# Substitutions in a minibinder against an HTH marR-type domain-containing protein

Target sequence: MKPSQAILASHVGLTGLPGYALRRAANAMMADLAGRLADLDLRISDSAVLQVVGEKTGMTSSEIGTILEIQRANMVPILDRLDAAGLIRREPIDRKSQAIVLTARGRDMLAEIRCVVQKFEDDLMARIPARHRPHFLPALRALMD

Starting binder sequence: MSEFMRERLKFYSVNGPLGYFDAGERVADVVFERFKERARKKGSPNFERNAKRFGRRLYRAYIRLFRDGFDSFEALYDALLEAAEELYKEYF

Predicted complex (target, then binder):
């Protein structure tokens, strides 16, 4: 879809339609999160990889990519960035595969990421009128099936 | 994997932010590398520090363009080139 069509749709009041409103809200919130993580010199995908690796040790690049639904080609530059930043290292599992593990600096960064993400989620919920908050996540879950 | 972890990962992966957002990041990376190479060849002082600062500013310009919307990846590229030209004067 051409981006100009999406811009025109918002200008003619299509944000009153739930589907368009959902897309616009998601874009705004993703940009907000990306900005907060950029303060740490991280991208959303960098943060996602670090969180997965921090939750479970011993995973390969392929396993991480499967969990995050990140294409194999896109995993390489993410891991290279994280390695260059000293946040991860690769450890041999066997002759064919390597585990992706956090360094000490990577564990410190993960703690910062968790704080940033928690603040982001709190701020997101705070934008929702109190009477709607209990219904927000259930409504979203209904659409994610 | 914990239920907490699965819920966070679903948000990042199912939401589709890696679609257009990820593709736009690639466009921003192309622009960044072109101007970084231009600055490297010029021999600008404090190159490493200023290249990092330039990159951060260009990436934030991309974040704003994504939030506001863009007509096409070609339009995004042109807008980022314009931002990069201004930032280049500031940092190099």
């Amino acid at each position: 879809m051409k981006p100009s069509q999406a811009i025109l749709a918002s200008h003619v009041g299509l944000t009153g339609l739930p589907g368009y409103a959902l897309r616009r809200a998601a874009n705004a919130m993703m940009a907000d999160l990306a900005g907060r993580l950029a303060d740490l010199d991280l991208r959303i995908s960098d943060s996602a990889v670090l969180q997965v690796v921090g939750e479970k040790t011993g995973m390969t690049s392929s396993e991480i990519g499967t969990i995050l639904e990140i294409q194999r080609a896109n995993m390489v530059p993410i891991l290279d960035r994280l390695d260059a930043a000293g946040l991860i290292r690769r450890e041999p599992i066997d002759r064919k595969s390597q585990a992706i593990v956090l360094t000490a600096r990577g564990r410190d960064m993960l703690a910062e990421i968790r704080c940033v993400v928690q603040k982001f989620e709190d701020d997101l919920m705070a934008r929702i009128p109190a009477r709607h908050r209990p219904h927000f996540l259930p409504a979203l879950r209904a659409l994610m099936d | 994997m914990s239920e907490f972890m699965r819920e966070r990962l679903k948000f990042y992966s199912v939401n589709g932010p890696l679609g257009y957002f990820d593709a736009g990041e690639r466009v921003a990376d192309v622009v960044f590398e072109r101007f970084k190479e231009r600055a490297r060849k010029k021999g600008s002082p404090n190159f490493e520090r200023n290249a990092k600062r330039f990159g951060r500013r260009l990436y934030r310009a991309y974040i704003r363009l994504f939030r506001d919307g863009f007509d096409s990846f070609e339009a995004l590229y042109d807008a980022l080139l314009e931002a990069a030209e201004e930032l280049y004067k500031e940092y190099f």

All structures, and all gains or losses in binding, are computed rather than measured.

## Binder loops and the third helix

Trial 1 applies P17Y+I63S to the starting binder, the initial working design. Binder Pro17, in a loop, has no stable target contact, while Ile63 in helix 3 rests against target Ala31 and Ala34. Computed scoring places the variant far below the working design. No reliable bound arrangement emerges. Small, polar serine plausibly leaves the alanines uncovered, although losing the rigid proline may also matter.

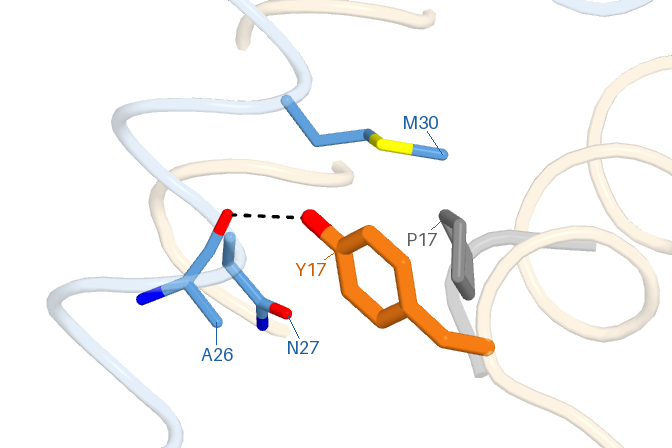
P17Y near target Ala26, Asn27 and Met30, with the old side chain gray, the new one orange and target residues blue. Dashes in these pictures mark polar contacts in a single prediction; only those that persist from model to model count as bonds in the text.

Trial 2, D71L, replaces a binder loop aspartate that has no lasting target contact. The predicted effect is to leave binding about as it is. Leucine also finds no partner, which probably explains the indifference, and it is not kept.

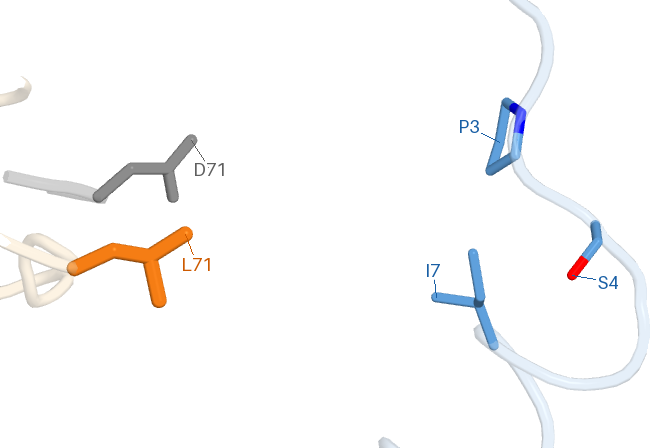
D71L with target Pro3, Ser4 and Ile7.

Trial 3, R56S+D71F, changes that aspartate along with binder Arg56, which forms a salt bridge from helix 3 to target Asp41. Modelled engagement persists essentially unchanged. The bridge disappears and the binder shifts, setting its Phe11 against target Ala73 and its Leu18 against target Ile44. These contacts may offset the loss. Neither substitution is retained.

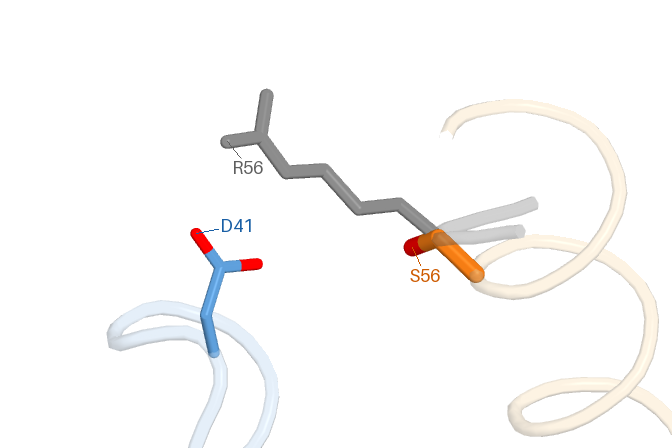
R56S with target Asp41.

## The first and second helices

Trial 4 introduces E7T+D29L. Binder Glu7 in helix 1 grazes target Arg141, and binder Asp29 in helix 2 forms a salt bridge with target Arg43. The variant is expected to bind less tightly than the working design and is dropped. Neither new residue holds a target contact. Losing the charge pair is the likelier cause, apparently outweighing gains elsewhere, including binder Tyr59 against target Arg43.

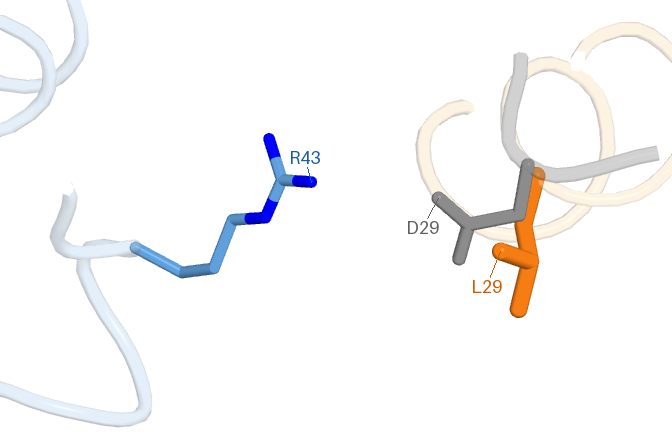
D29L with target Arg43.

Trial 5, R8W+D71F, alters the binder's unengaged Asp71 and its helix 1 residue Arg8, which brushes target Val117 and Gln118. Computed scoring puts the pair below the working design, which stands. The binder moves, and its tryptophan skims target Leu33, Ser47, Ala48, Gln51 and Val117 without settling. Since D71F is tolerated in trial 3, the bulky tryptophan is the main suspect.

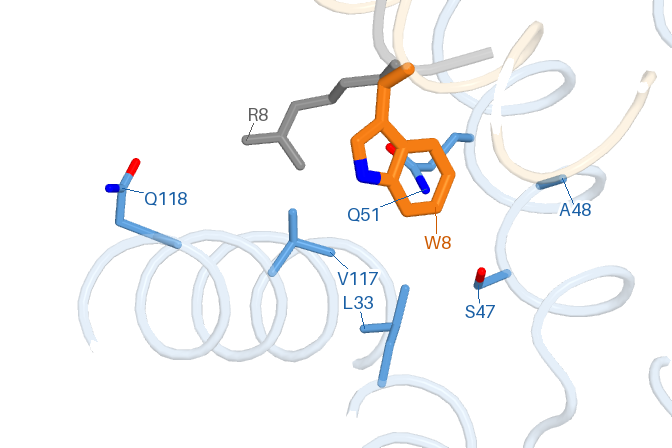
R8W with target Leu33, Ser47, Ala48, Gln51, Val117 and Gln118.

Trial 6 makes E7D+E25K. Binder Glu7 lightly touches target Arg141, while binder Glu25 in helix 2 forms a salt bridge with target Arg43. The predicted effect is to weaken binding greatly, and the pair is discarded. No dependable complex is obtained. E7D preserves charge, whereas E25K reverses it beside an arginine, suggesting repulsion.

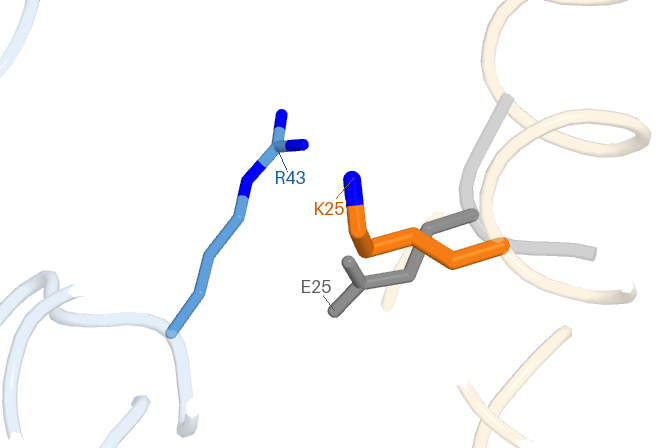
E25K with target Arg43.

Trial 7, E25K+D68V, combines the same reversal with replacement of binder Asp68 in helix 3, which just reaches target Arg24. Modelled engagement wanes sharply, so the working design stays. The binder again lacks a credible placement, and the shared Lys25 is the probable cause.

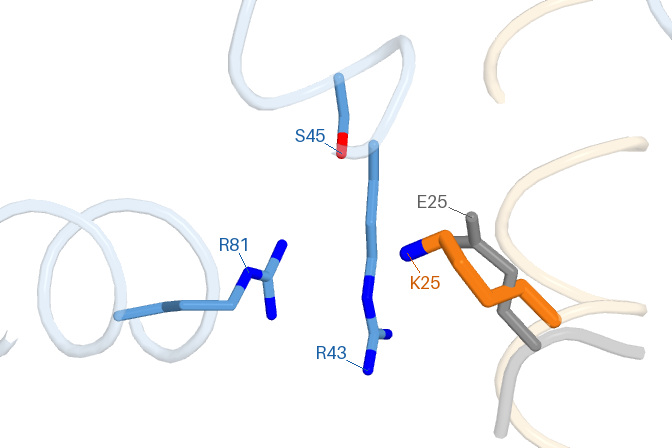
E25K with target Arg43, Ser45 and Arg81.

Trial 8 tests L9F+F70L. Binder Leu9 in helix 1 lies against target Val52, while the binder's loop residue Phe70 has no regular partner. The variant is expected to bind about as well as the working design and is not adopted. Neither new side chain engages, but a shift brings binder Pro17 and Leu18 onto target Ile70 and Ile44, respectively, perhaps compensating.

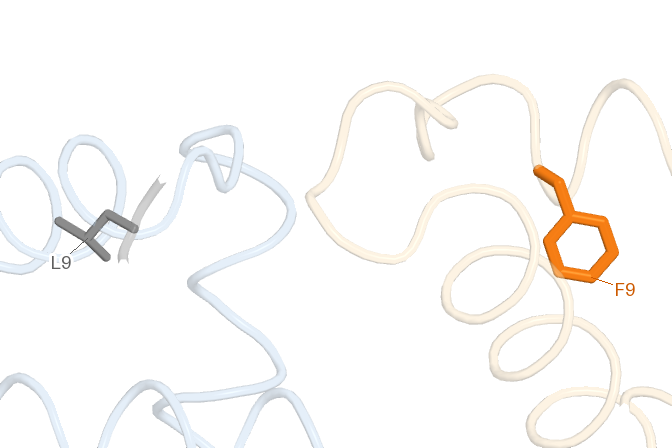
L9F, with the old binder overlaid on the new pose and no target residue close enough to draw.

Trial 9, D22M, replaces a binder helix 2 aspartate lacking any persistent target contact. Computed scoring places it above the working design. Methionine packs against target Ser45, and the binder shifts, with its Tyr59 meeting target Arg43. A flexible, nonpolar side chain probably fills space that short, charged aspartate cannot use. D22M enters the working design.

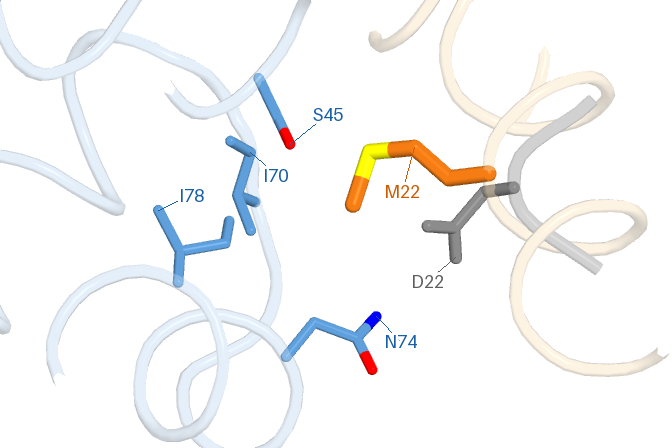
D22M with target Ser45, Ile70, Asn74 and Ile78.

Trial 10 adds R26Y+A79L. Binder Arg26 in helix 2 now grazes target Asn74, and binder Ala79 in helix 4 makes no consistent contact. The predicted effect is to strengthen binding, and both are kept. Tyr26 has no steady partner, and Leu79 only brushes target Met1. Elsewhere, binder Arg8 gains a hydrogen bond to target Asn74, and binder Phe21 meets target Ile44. Removing a positive charge that initially sits near target Arg43 and Arg81 may help, but neither substitution is tested alone.

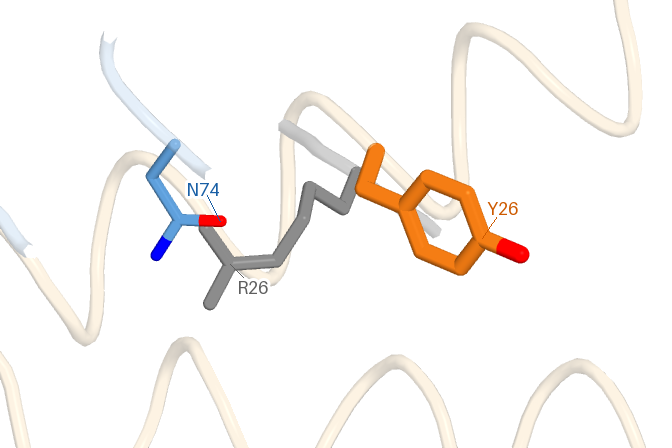
R26Y with target Asn74.

## The third helix and its neighbors

Trial 11 makes R8K+I63E, changing the binder's hydrogen bond donor to target Asn74 and the isoleucine covering target Ala31 and Ala34. Modelled engagement falls steeply, and the pair is rejected. Lys8 scarcely reaches Asn74, and Glu63 retains only Ala34. Binder Tyr59 loses its packing, while binder Arg56 switches from target Asp41 to Asp39. A charge on the alanine patch is probably costly, consistent with the polar serine in trial 1.

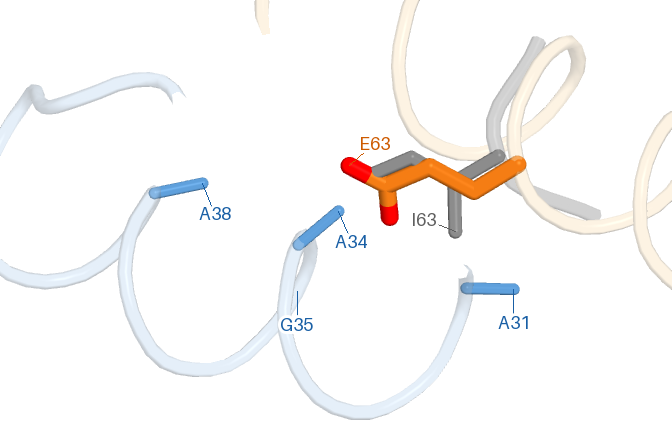
I63E with target Ala31, Ala34, Gly35 and Ala38.

Trial 12, G69K, replaces a binder loop glycine in slight contact with target Met1. The variant is expected to bind less tightly than the working design, so glycine stays. Lysine finds no partner, and neighboring binder Asp68 loses both its packing against target Met1 and its backbone hydrogen bond to target Arg24. Glycine may permit a turn that lysine distorts.

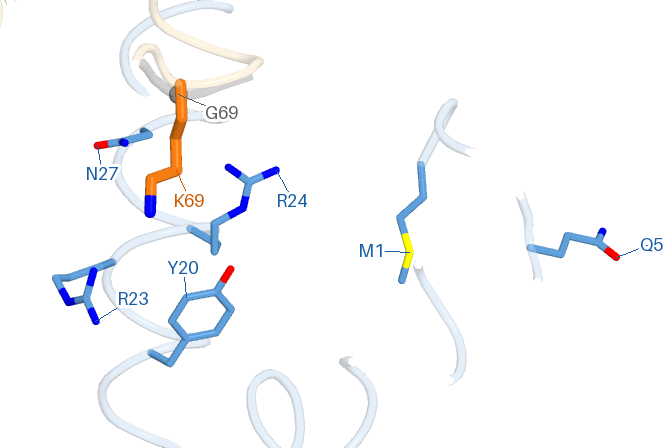
G69K with target Met1, Gln5, Tyr20, Arg23, Arg24 and Asn27.

Trial 13, R8E+R56K, replaces the binder arginines that bond to target Asn74 and Asp41, respectively. Computed scoring places it roughly level with the working design, and it is not carried forward. Glu8 disengages, Lys56 preserves the salt bridge, and binder Leu18 meets target Ile70. The hydrogen bond from Arg8 therefore seems dispensable.

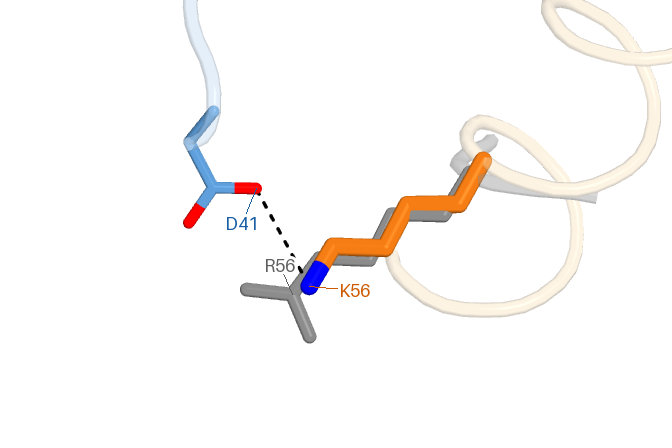
R56K with target Asp41.

Trial 14 introduces E25K+R56I. Binder Glu25 now only grazes target Arg43, while binder Arg56 still pairs with target Asp41. The predicted effect is to weaken binding severely, and neither is kept. No trustworthy pose results. Because losing the Asp41 bridge is tolerated in trial 3, repulsion between Lys25 and Arg43 is again the likelier explanation.

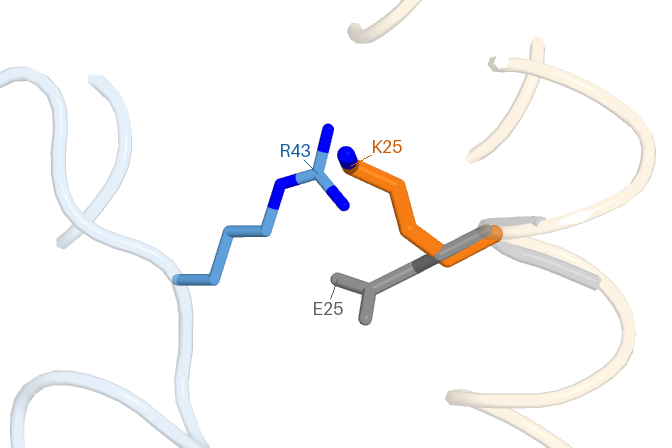
E25K with target Arg43, the variant overlaid on the earlier design's pose.

Trial 15, L65E+F66R, alters binder helix 3, where Leu65 brushes target Met1 and Phe66 lies against target Asn27 and Met30. Modelled engagement drops sharply, leaving the working design in place. Glu65 merely skims target Lys2, and Arg66 retains only a glancing contact with Asn27. Lost aromatic packing is a plausible cause, though the new charge at binder position 65 may contribute.

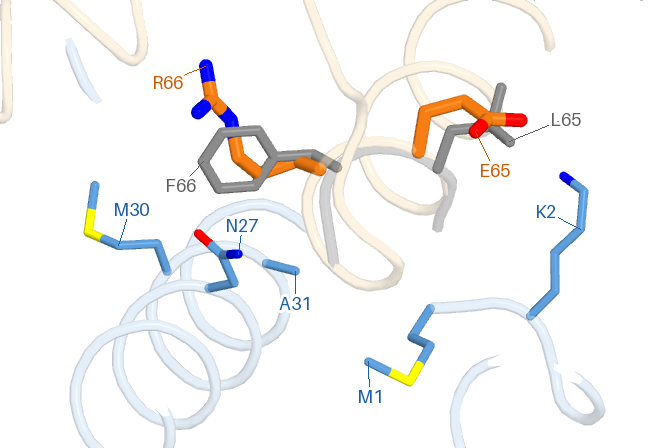
L65E+F66R with target Met1, Lys2, Asn27, Met30 and Ala31.

## Contacts around target Asn74 and Asp41

Trial 16 tests F11E+S13N. Binder Phe11 in helix 1 lightly touches target Gln71 and Asn74, and binder Ser13 in the following loop now has no stable contact. The variant is expected to bind more tightly than the working design and replaces it. The Glu11 backbone forms a hydrogen bond with Asn74, while Asn13 grazes target Glu69 and Gln71. Polar residues may suit this polar edge, although their separate contributions are unresolved.

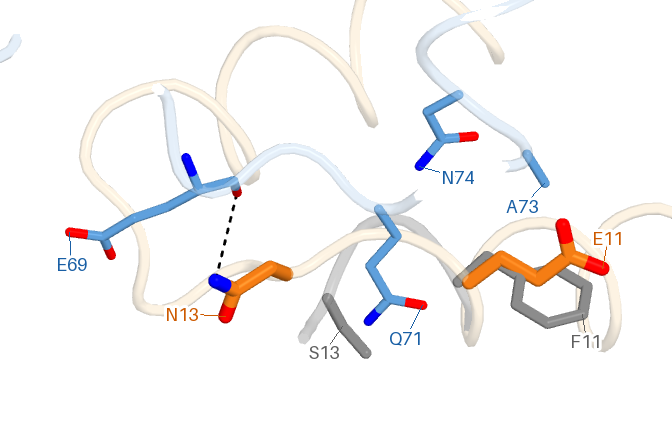
F11E+S13N with target Glu69, Gln71, Ala73 and Asn74.

Trial 17 makes R56K alone, at the binder's salt bridge to target Asp41. Computed scoring puts it about level with the working design. Lysine maintains the bridge, and the binder's Phe66 backbone gains a hydrogen bond to target Asn27. Either positive residue appears adequate, and arginine is retained.

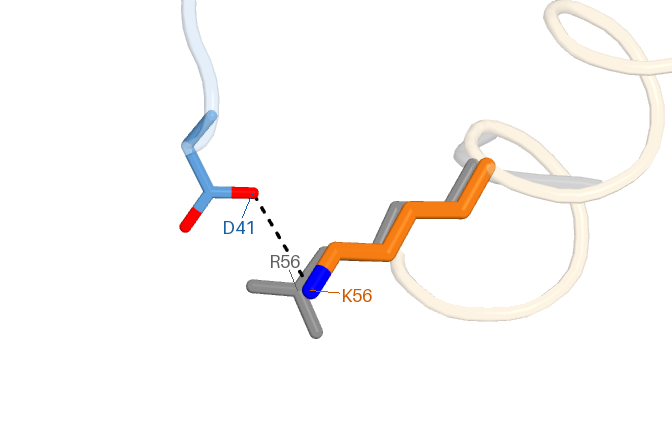
R56K with target Asp41.

## The whole interface

The best design carries F11E+S13N+D22M+R26Y+A79L and is predicted to bind far better than the starting binder.

Final binder sequence: MSEFMRERLKEYNVNGPLGYFMAGEYVADVVFERFKERARKKGSPNFERNAKRFGRRLYRAYIRLFRDGFDSFEALYDLLLEAAEELYKEYF

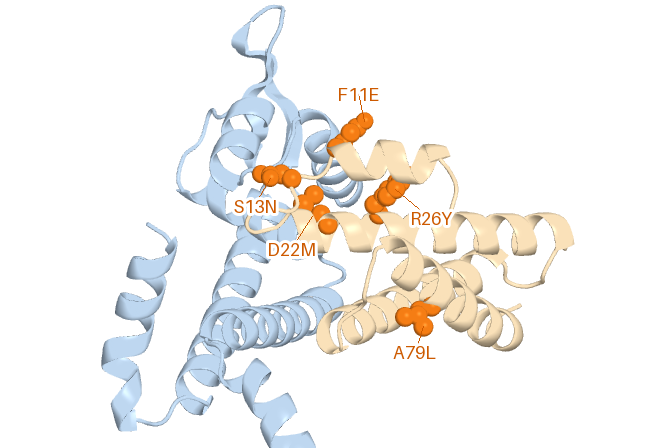
The final complex, with the target pale blue, the binder pale orange and side chains that differ from the start as orange spheres.

The predictions favor nonpolar and aromatic side chains along the target helix running from Asn27 to Ala38. Binder Phe21, Tyr59, Ile63 and Phe66 cover this surface, and binder Met22 extends the packing to target Ser45 and Ile70. Complementary charges surround it. Binder Glu25 and Asp29 are best kept acidic near target Arg43, and binder Arg60 pairs with target Asp39. Arginine or lysine at binder position 56 serves target Asp41, although that bridge appears replaceable. Polar residues at binder positions 11 and 13 are favored together, as is glycine at 69.

The predictions disfavor variants that put lysine at binder position 25, remove the acid at 29, place polar or charged residues at 63 or 66, or introduce tryptophan at 8. Each of these cautions is inferred from paired substitutions.